The target is a Cro/C1-type helix-turn-helix DNA-binding protein from Acetobacteroides.

Target sequence: MLRYNIERMILMRGHTDPKSYLKRMGYTRYVISHLLAKPRHLDITYLERFCHELRCTPNELMEWIPSESEPIEDNHPLTKLRRNGLSTPVYSALLSVPAEKLDEAVAYLQQLGEKE

Starting binder sequence: QSLATRIEIALKIFKFDIDNEPNGTAQEALEILGVIATAISVLAKEDPKLARRFRKRARKLWNKAAKKFGASKKQRKEGRRLLRAAARAIRAN

Predicted complex (target, then binder):
């Protein structure tokens, strides 16, 4: 099945509290509950607003969840939206600064730990 | 984005992914734990009290993932080793 995953993208863009983020965007409590429940229905104007505000594409807000009763060939276009387990590179990217700043920050912290 | 904020987000995404990913594995969760524990160790140089709180959350999430995904004895040992390394970094600061 196809569904939207708004909460994960909000977190990935640096907002630690998705409910508060959506409240600041002006959504009501009922709409927020729907938006965070991985909905299968989303108003296209909301989708466009999320893409603009979160700087992402509609594909990045969608995921396809295959079922055992619904096999598809490996080259089917829907596989581009499939989640394939837990993704370590996402966490490495999230926890680092840009590569040039990360190297500087790590080197500085190591120097502080060694010198005291 | 501060390192503390990025670790907070990583822990929330880790919880979300453990709860919601049917095709996750213990090895994938262990690798993510390693990345998070490393970041916690770096944070400990600036804020060891917050790093300690993050380590507690990381341990709880690892235990949940290890149970859900059927971690081997070797993988559980490695998870404990990663968490102990973060604890050592916290105590050193």
């Amino acid at each position: 099945m196809l569904r939207y995953n708004i909460e994960r993208m909000i977190l990935m863009r640096g907002h630690t509290d998705p409910k508060s983020y959506l409240k600041r965007m002006g959504y009501t409590r009922y709409v927020i509950s729907h938006l965070l429940a991985k909905p299968r229905h989303l108003d296209i104007t909301y989708l466009e607003r999320f893409c603009h505000e979160l700087r992402c594409t509609p594909n990045e807000l969608m995921e396809w969840i295959p079922s055992e009763s619904e096999p598809i060939e490996d080259n089917h276009p829907l596989t581009k939206l499939r989640r394939n387990g837990l993704s370590t590179p996402v966490y490495s990217a999230l926890l680092s600064v840009p590569a040039e700043k990360l190297d500087e920050a790590v080197a500085y912290l190591q120097q502080l730990g060694e010198k005291e | 984005q501060s390192l503390a904020t990025r670790i907070e987000i990583a822990l929330k995404i880790f919880k979300f992914d453990i709860d919601n990913e049917p095709n996750g594995t213990a090895q994938e969760a262990l690798e993510i734990l390693g990345v998070i524990a490393t970041a916690i160790s770096v944070l400990a140089k600036e804020d060891p009290k917050l790093a300690r709180r993050f380590r507690k959350r990381a341990r709880k999430l690892w235990n949940k993932a290890a149970k859900k995904f059927g971690a081997s004895k070797k993988q559980r040992k490695e998870g404990r080793r990663l968490l102990r390394a973060a604890a050592r970094a916290i105590r050193a600061n």

Nothing here has been measured: all structures and outcomes are computed predictions.

## Step 1: Positions 9 and 69

Does the binder lose affinity with I9→L + F69→W? No, it is predicted to gain affinity, and becomes the best design so far. In helix 1, L9 keeps isoleucine's contacts with target L11, G14, T16 and L94. In helix 3, the larger W69 ring rests against target L86, which phenylalanine only grazed. That added nonpolar contact may help, though either substitution could be responsible.

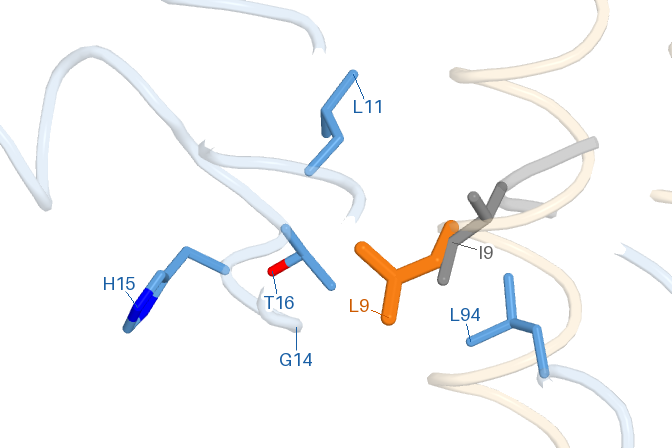
I9→L beside target L11, G14, T16 and L94, with the old side chain gray, the new one orange and target residues blue. Throughout, dashed lines are the polar contacts of just the one model drawn; a bond that most other predictions lack is treated as absent in the text.

## Step 2: Positions 16, 17 and 32

Would you expect F16→H + D17→Q + I32→A to destabilise the complex? Yes, it is likely much less stable, and the substitutions are dropped. The variant cannot be placed reliably, leaving only the old contacts as clues. Binder F16 lay against target N5 and R8, D17 formed salt bridges with target R8 and R83, and I32 covered target L86, T88 and Y91. Losing the charge or the nonpolar bulk could each be costly.

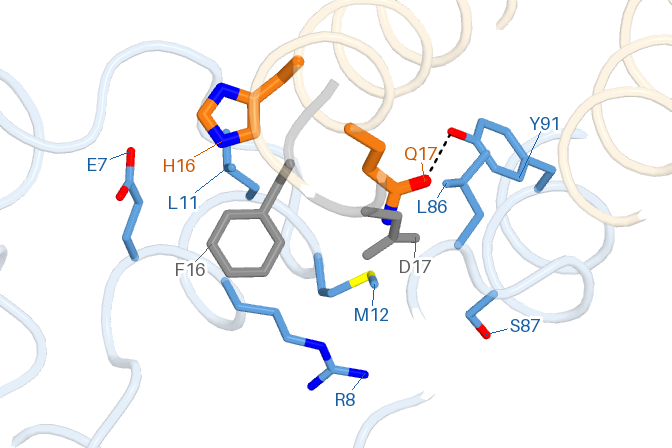
D17→Q and F16→H near target E7, R8, L86 and Y91.

## Step 3: Positions 32 and 39

Would you expect I32→W + A39→V to help the binder engage the target? No, the pair should greatly hinder engagement, and is discarded. On helix 2, I32 met target L86, T88 and Y91, while A39 met target L95. Both replacements are bulkier and may crowd this face, but there is no dependable structure to confirm it.

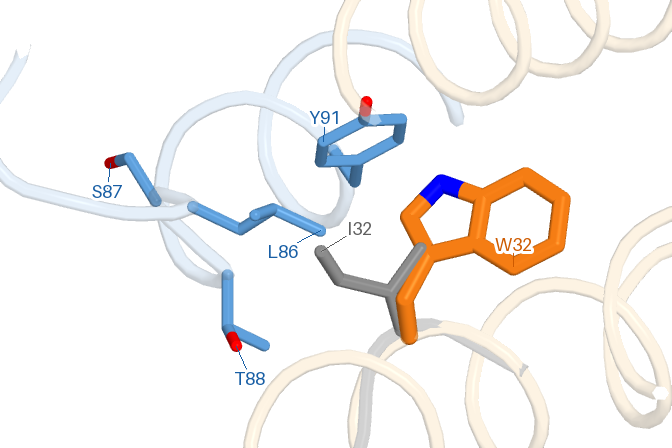
I32→W, laid onto the earlier design's pose, with target L86, T88 and Y91.

## Step 4: Position 9

Does the L9→A variant lose affinity? Yes, a large loss is predicted, so leucine stays. It reached target L11, G14, T16 and L94. The variant's placement is uncertain, but alanine's methyl group is probably too short to span that patch.

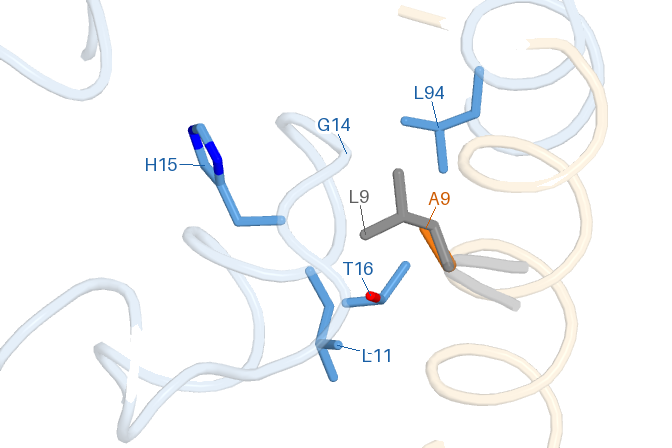
L9→A among target L11, G14, T16 and L94.

## Step 5: Positions 17 and 32

Would D17→E + I32→Y destabilise the complex? Yes, the predicted destabilisation is severe, and neither is kept. No clear binding arrangement emerges. Glutamate retains the charge, but its extra length could upset binder D17's bonds to target R8, R83 and Y91. Tyrosine may be too large for binder I32's place against target L86 and Y91.

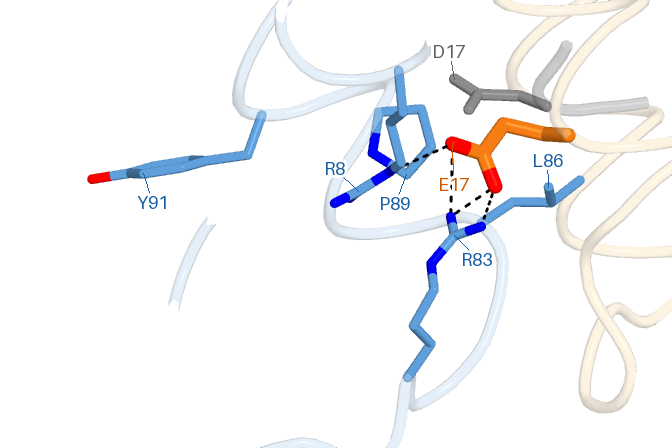
D17→E with target R8, R83, L86 and Y91.

## Step 6: Positions 20, 21 and 28

Should N20→D + E21→Q + E28→D help engagement? No, predicted engagement is about the same, and the best design so far stands. Binder D20 replaces a hydrogen bond to target R3 with salt bridges to R3 and K38, but approaches the target's negatively charged E63. Binder Q21 gives up a salt bridge to target R83, and binder D28 loses a hydrogen bond to the target's L86 backbone. Gains and losses may cancel.

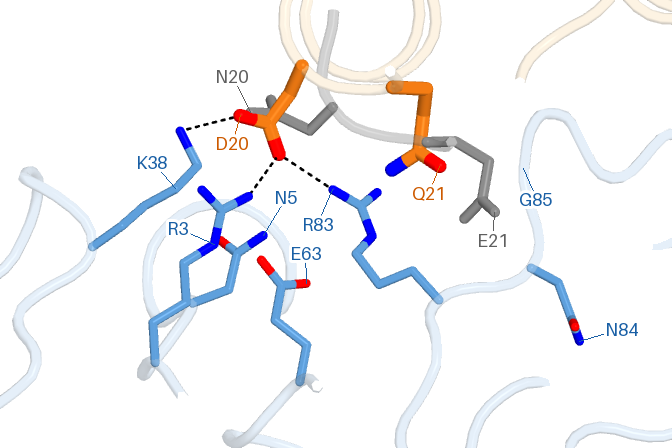
E21→Q and N20→D near target R3, K38, E63 and R83.

## Step 7: Positions 21, 28 and 42

Does E21→F + E28→Q + V42→I cost affinity? No, predicted affinity rises greatly, and all three are carried forward. Binder loop residue 21 surrenders its salt bridge to target R83 and instead lays a ring against target R8, E63, R83, N84 and G85. Binder Q28 still touches target L86 without the backbone hydrogen bond, and I42 makes no lasting target contact. The ring's broad packing is a plausible explanation, though this step does not isolate it.

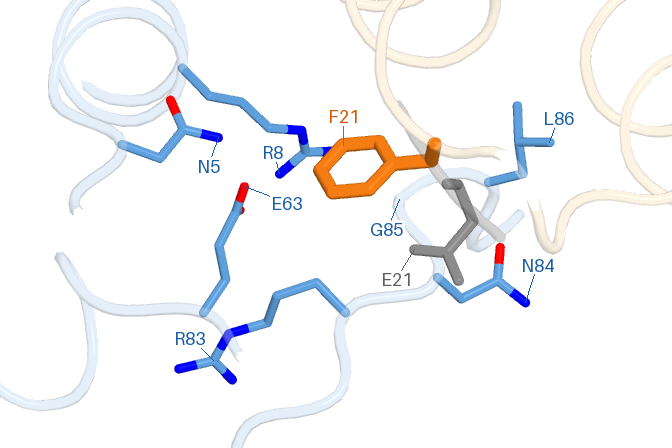
E21→F beside target R8, E63, R83 and G85.

## Step 8: Position 16

Would you expect F16→L to destabilise the complex? No, the complex is likely stabilised, and L16 joins the best design so far. This helix 1 position keeps target E7 and R8 as neighbours and exchanges the polar N5 for the nonpolar L11. Binder I13 also gains contact with target R8. Leucine may fit the hydrophobic patch more snugly, outweighing binder N20's lost hydrogen bond to target K38.

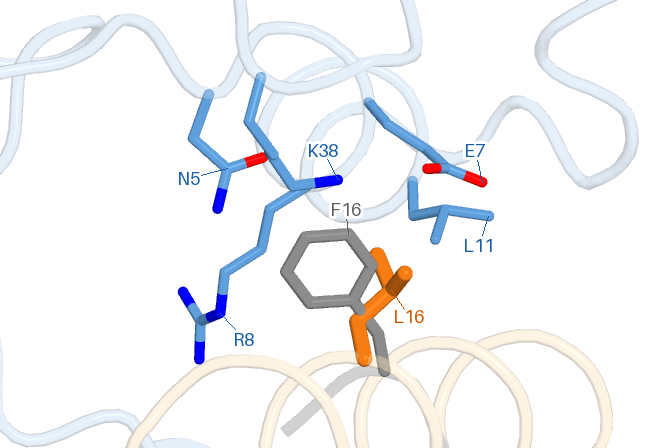
F16→L with target N5, E7, R8 and L11.

## Step 9: Positions 14 and 17

Would F14→G + D17→N help the binder engage? No, it is expected to hinder engagement severely, and is set aside. Binder F14 leaned on target L86 and Y91, while D17 paired with target R8. Glycine removes the ring and tends to loosen helices, and asparagine removes the charge. With no trustworthy structure for the variant, either remains a possible cause.

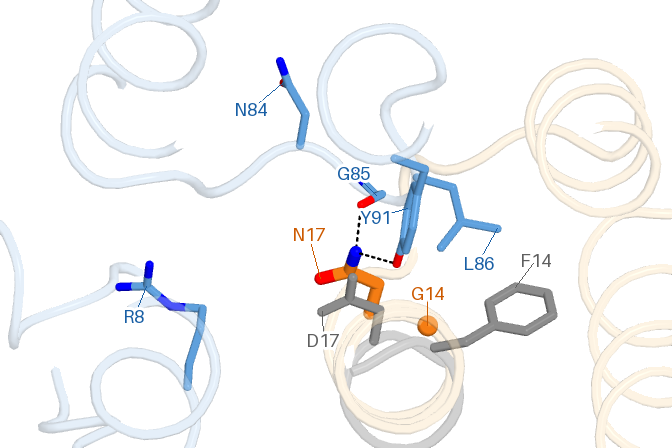
D17→N and F14→G near target R8, L86 and Y91.

## Step 10: Positions 21, 28 and 69

Does the F21→E + Q28→E + W69→F variant lose affinity? Yes, predicted affinity falls, so these starting residues are not reinstated. Binder E21 regains its salt bridge to target R83, and both glutamates hydrogen-bond to the target backbone. However, the ring that now lies against target E63 and I65 disappears, and binder F69 hardly reaches target L86. Packing seems to be worth more here than the recovered polar bonds.

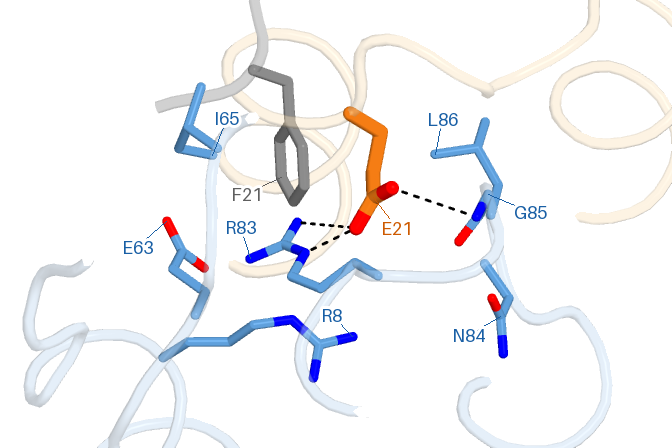
F21→E beside target E63, I65, R83 and G85.

## Step 11: Position 9 again

Is L9→P expected to destabilise the complex? Yes, strongly, and leucine is retained. Proline still touches target L11, G14 and T16, but binder I13 loses its backbone hydrogen bond to target Y91, and binder L16 loses contact with target L11. Proline cannot donate a helical hydrogen bond, so it probably distorts helix 1.

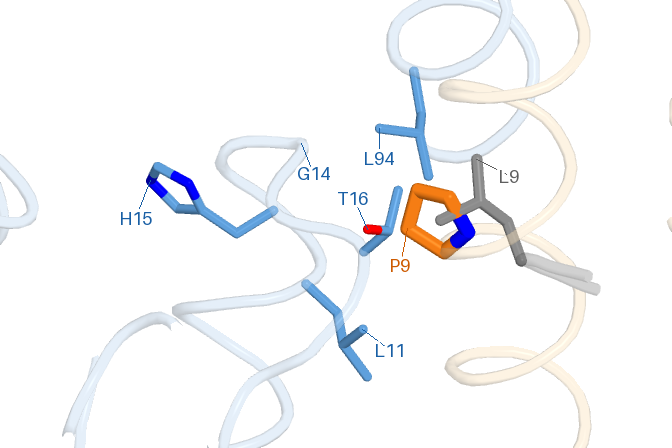
L9→P among target L11, G14 and T16.

## Step 12: Positions 1, 6 and 7

Would you expect Q1→Y + R6→E + I7→F to aid engagement? No, it should hinder it, and the best design so far is unchanged. Binder residue 1 moves from target A99 to R13 and G14. Binder E6 only brushes target L95, where arginine had settled, while F7 preserves isoleucine's contact with that leucine. Binder V35 also leaves target L95, so poorer coverage there may contribute.

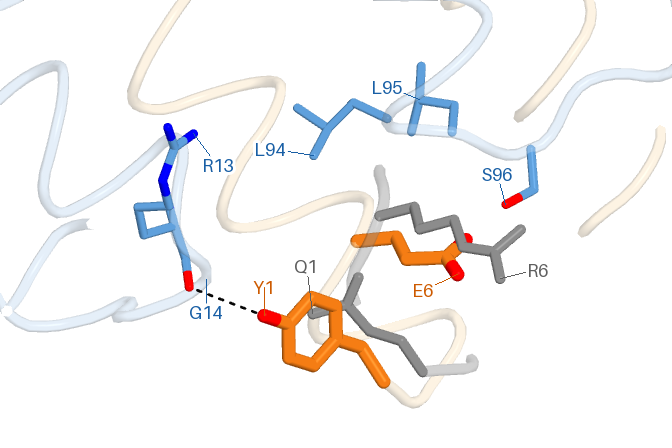
R6→E and Q1→Y, with the old binder laid onto the new pose, near target R13, G14 and L95.

## Step 13: Positions 1, 9 and 21

Is affinity lost with Q1→H + L9→I + F21→D? Yes, modelled affinity drops, and none is adopted. Binder H1 shifts to target G14, and I9 keeps leucine's partners while adding target L94. Binder D21 offers only a hydrogen bond to the target's G85 backbone, replacing ring contacts with target E63, I65, R83 and G85. That is the likeliest cost, though the other substitutions may share it.

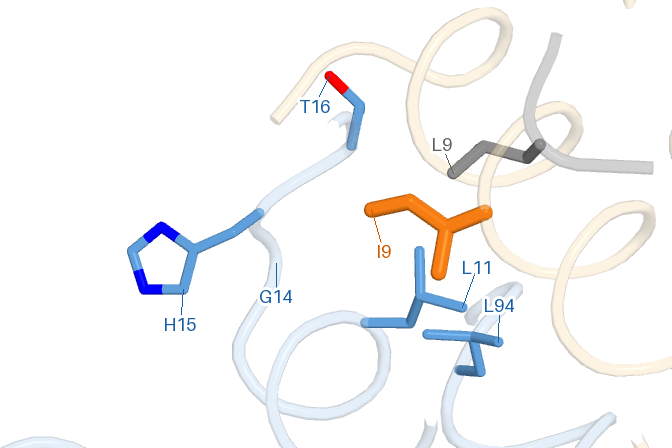
L9→I with target L11, G14, T16 and L94.

## Step 14: Positions 17 and 31

Would D17→Q + E31→D destabilise the complex? Yes, it is predicted to be far less stable, and both are dropped. Binder D17 bonded to target R8 and Y91, and binder E31 hydrogen-bonded to target T88. Neutralising one and shortening the other could break these links, although the new contacts cannot be determined.

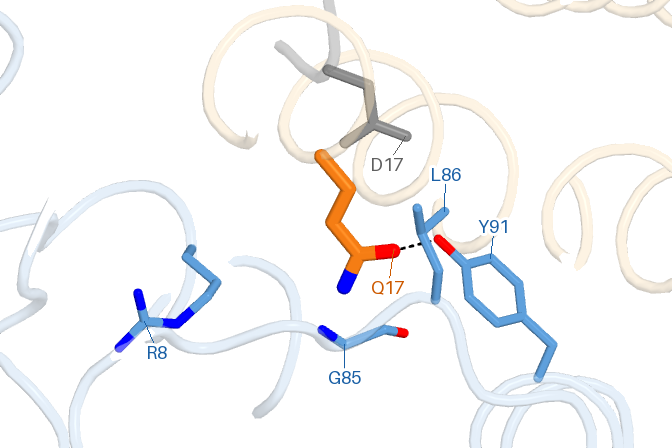
D17→Q near target R8, G85, L86 and Y91.

## Step 15: Positions 13, 21 and 32

Should I13→R + F21→L + I32→V help the binder engage? No, engagement is expected to suffer greatly, and the variant is rejected. Binder R13 loses isoleucine's contacts with target L11 and M12 and brings positive charge near target R8, whose salt bridge to binder D17 vanishes. Binder L21 no longer reaches target E63 or I65, while V32 keeps isoleucine's partners. Repulsion and reduced packing may both matter.

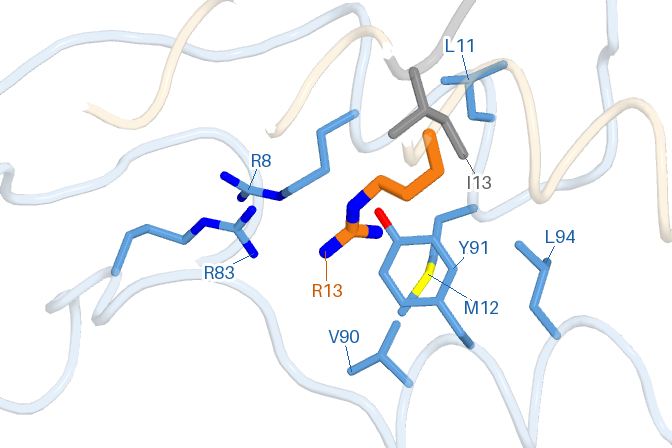
I13→R among target R8, L11, M12 and Y91.

## Step 16: Positions 14 and 28

Does F14→W + Q28→E lower affinity? Yes, the computed loss is large, and neither is carried forward. Binder W14 holds target Y91 but loses L86, which binder E28 merely skims and binder D17 no longer touches. The backbone hydrogen bond from binder I13 to target Y91 also goes. The larger ring may displace helix 1, but its effect cannot be separated from glutamate's.

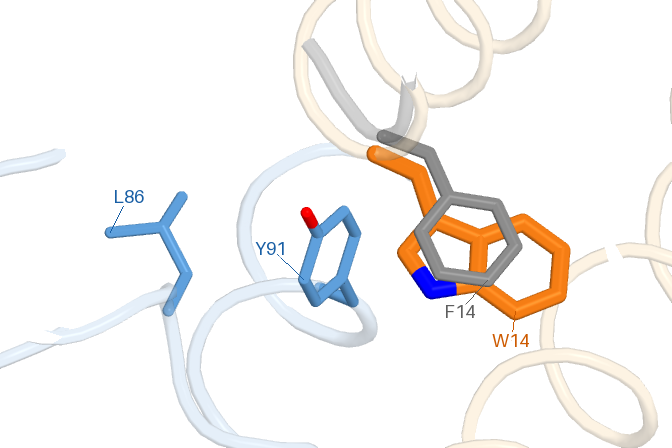
F14→W beside target L86 and Y91.

## What this target wants

The best design overall carries I9→L + F16→L + E21→F + E28→Q + V42→I + F69→W and is predicted to bind far better than the starting binder.

Final sequence: QSLATRIELALKIFKLDIDNFPNGTAQQALEILGVIATAISILAKEDPKLARRFRKRARKLWNKAAKKWGASKKQRKEGRRLLRAAARAIRAN

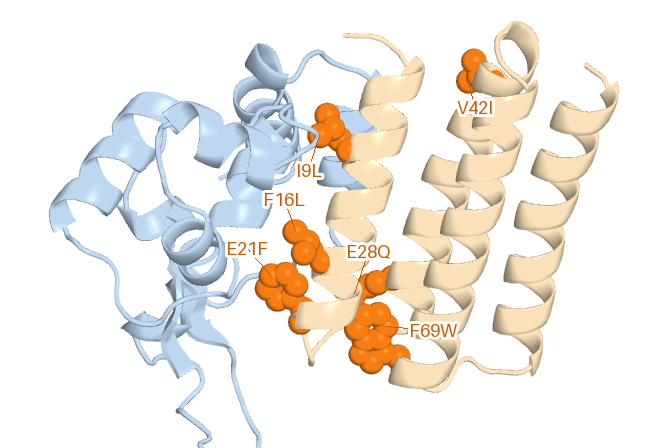
The final complex, with the target pale blue, the binder pale orange and side chains that differ from the start as orange spheres.

The predictions favor a nonpolar face on binder helix 1: leucine at 9 and 16 and isoleucine at 13 around target L11, with phenylalanine at 14 against target L86 and Y91. Within that face, they favor aspartate at 17 to bond with target R8 and Y91. Elsewhere on the binder, they favor a ring at 21 over target E63, I65 and R83, with I32 and W69 against target L86, and R6, I7, V35 and A39 around target L95.

The clearest things to avoid are alanine and proline at binder position 9. Replacing D17, putting positive charge at 13, removing the ring at 21, or markedly resizing 14 or 32 also accompanies weaker predicted binding, although those substitutions appear only in combinations.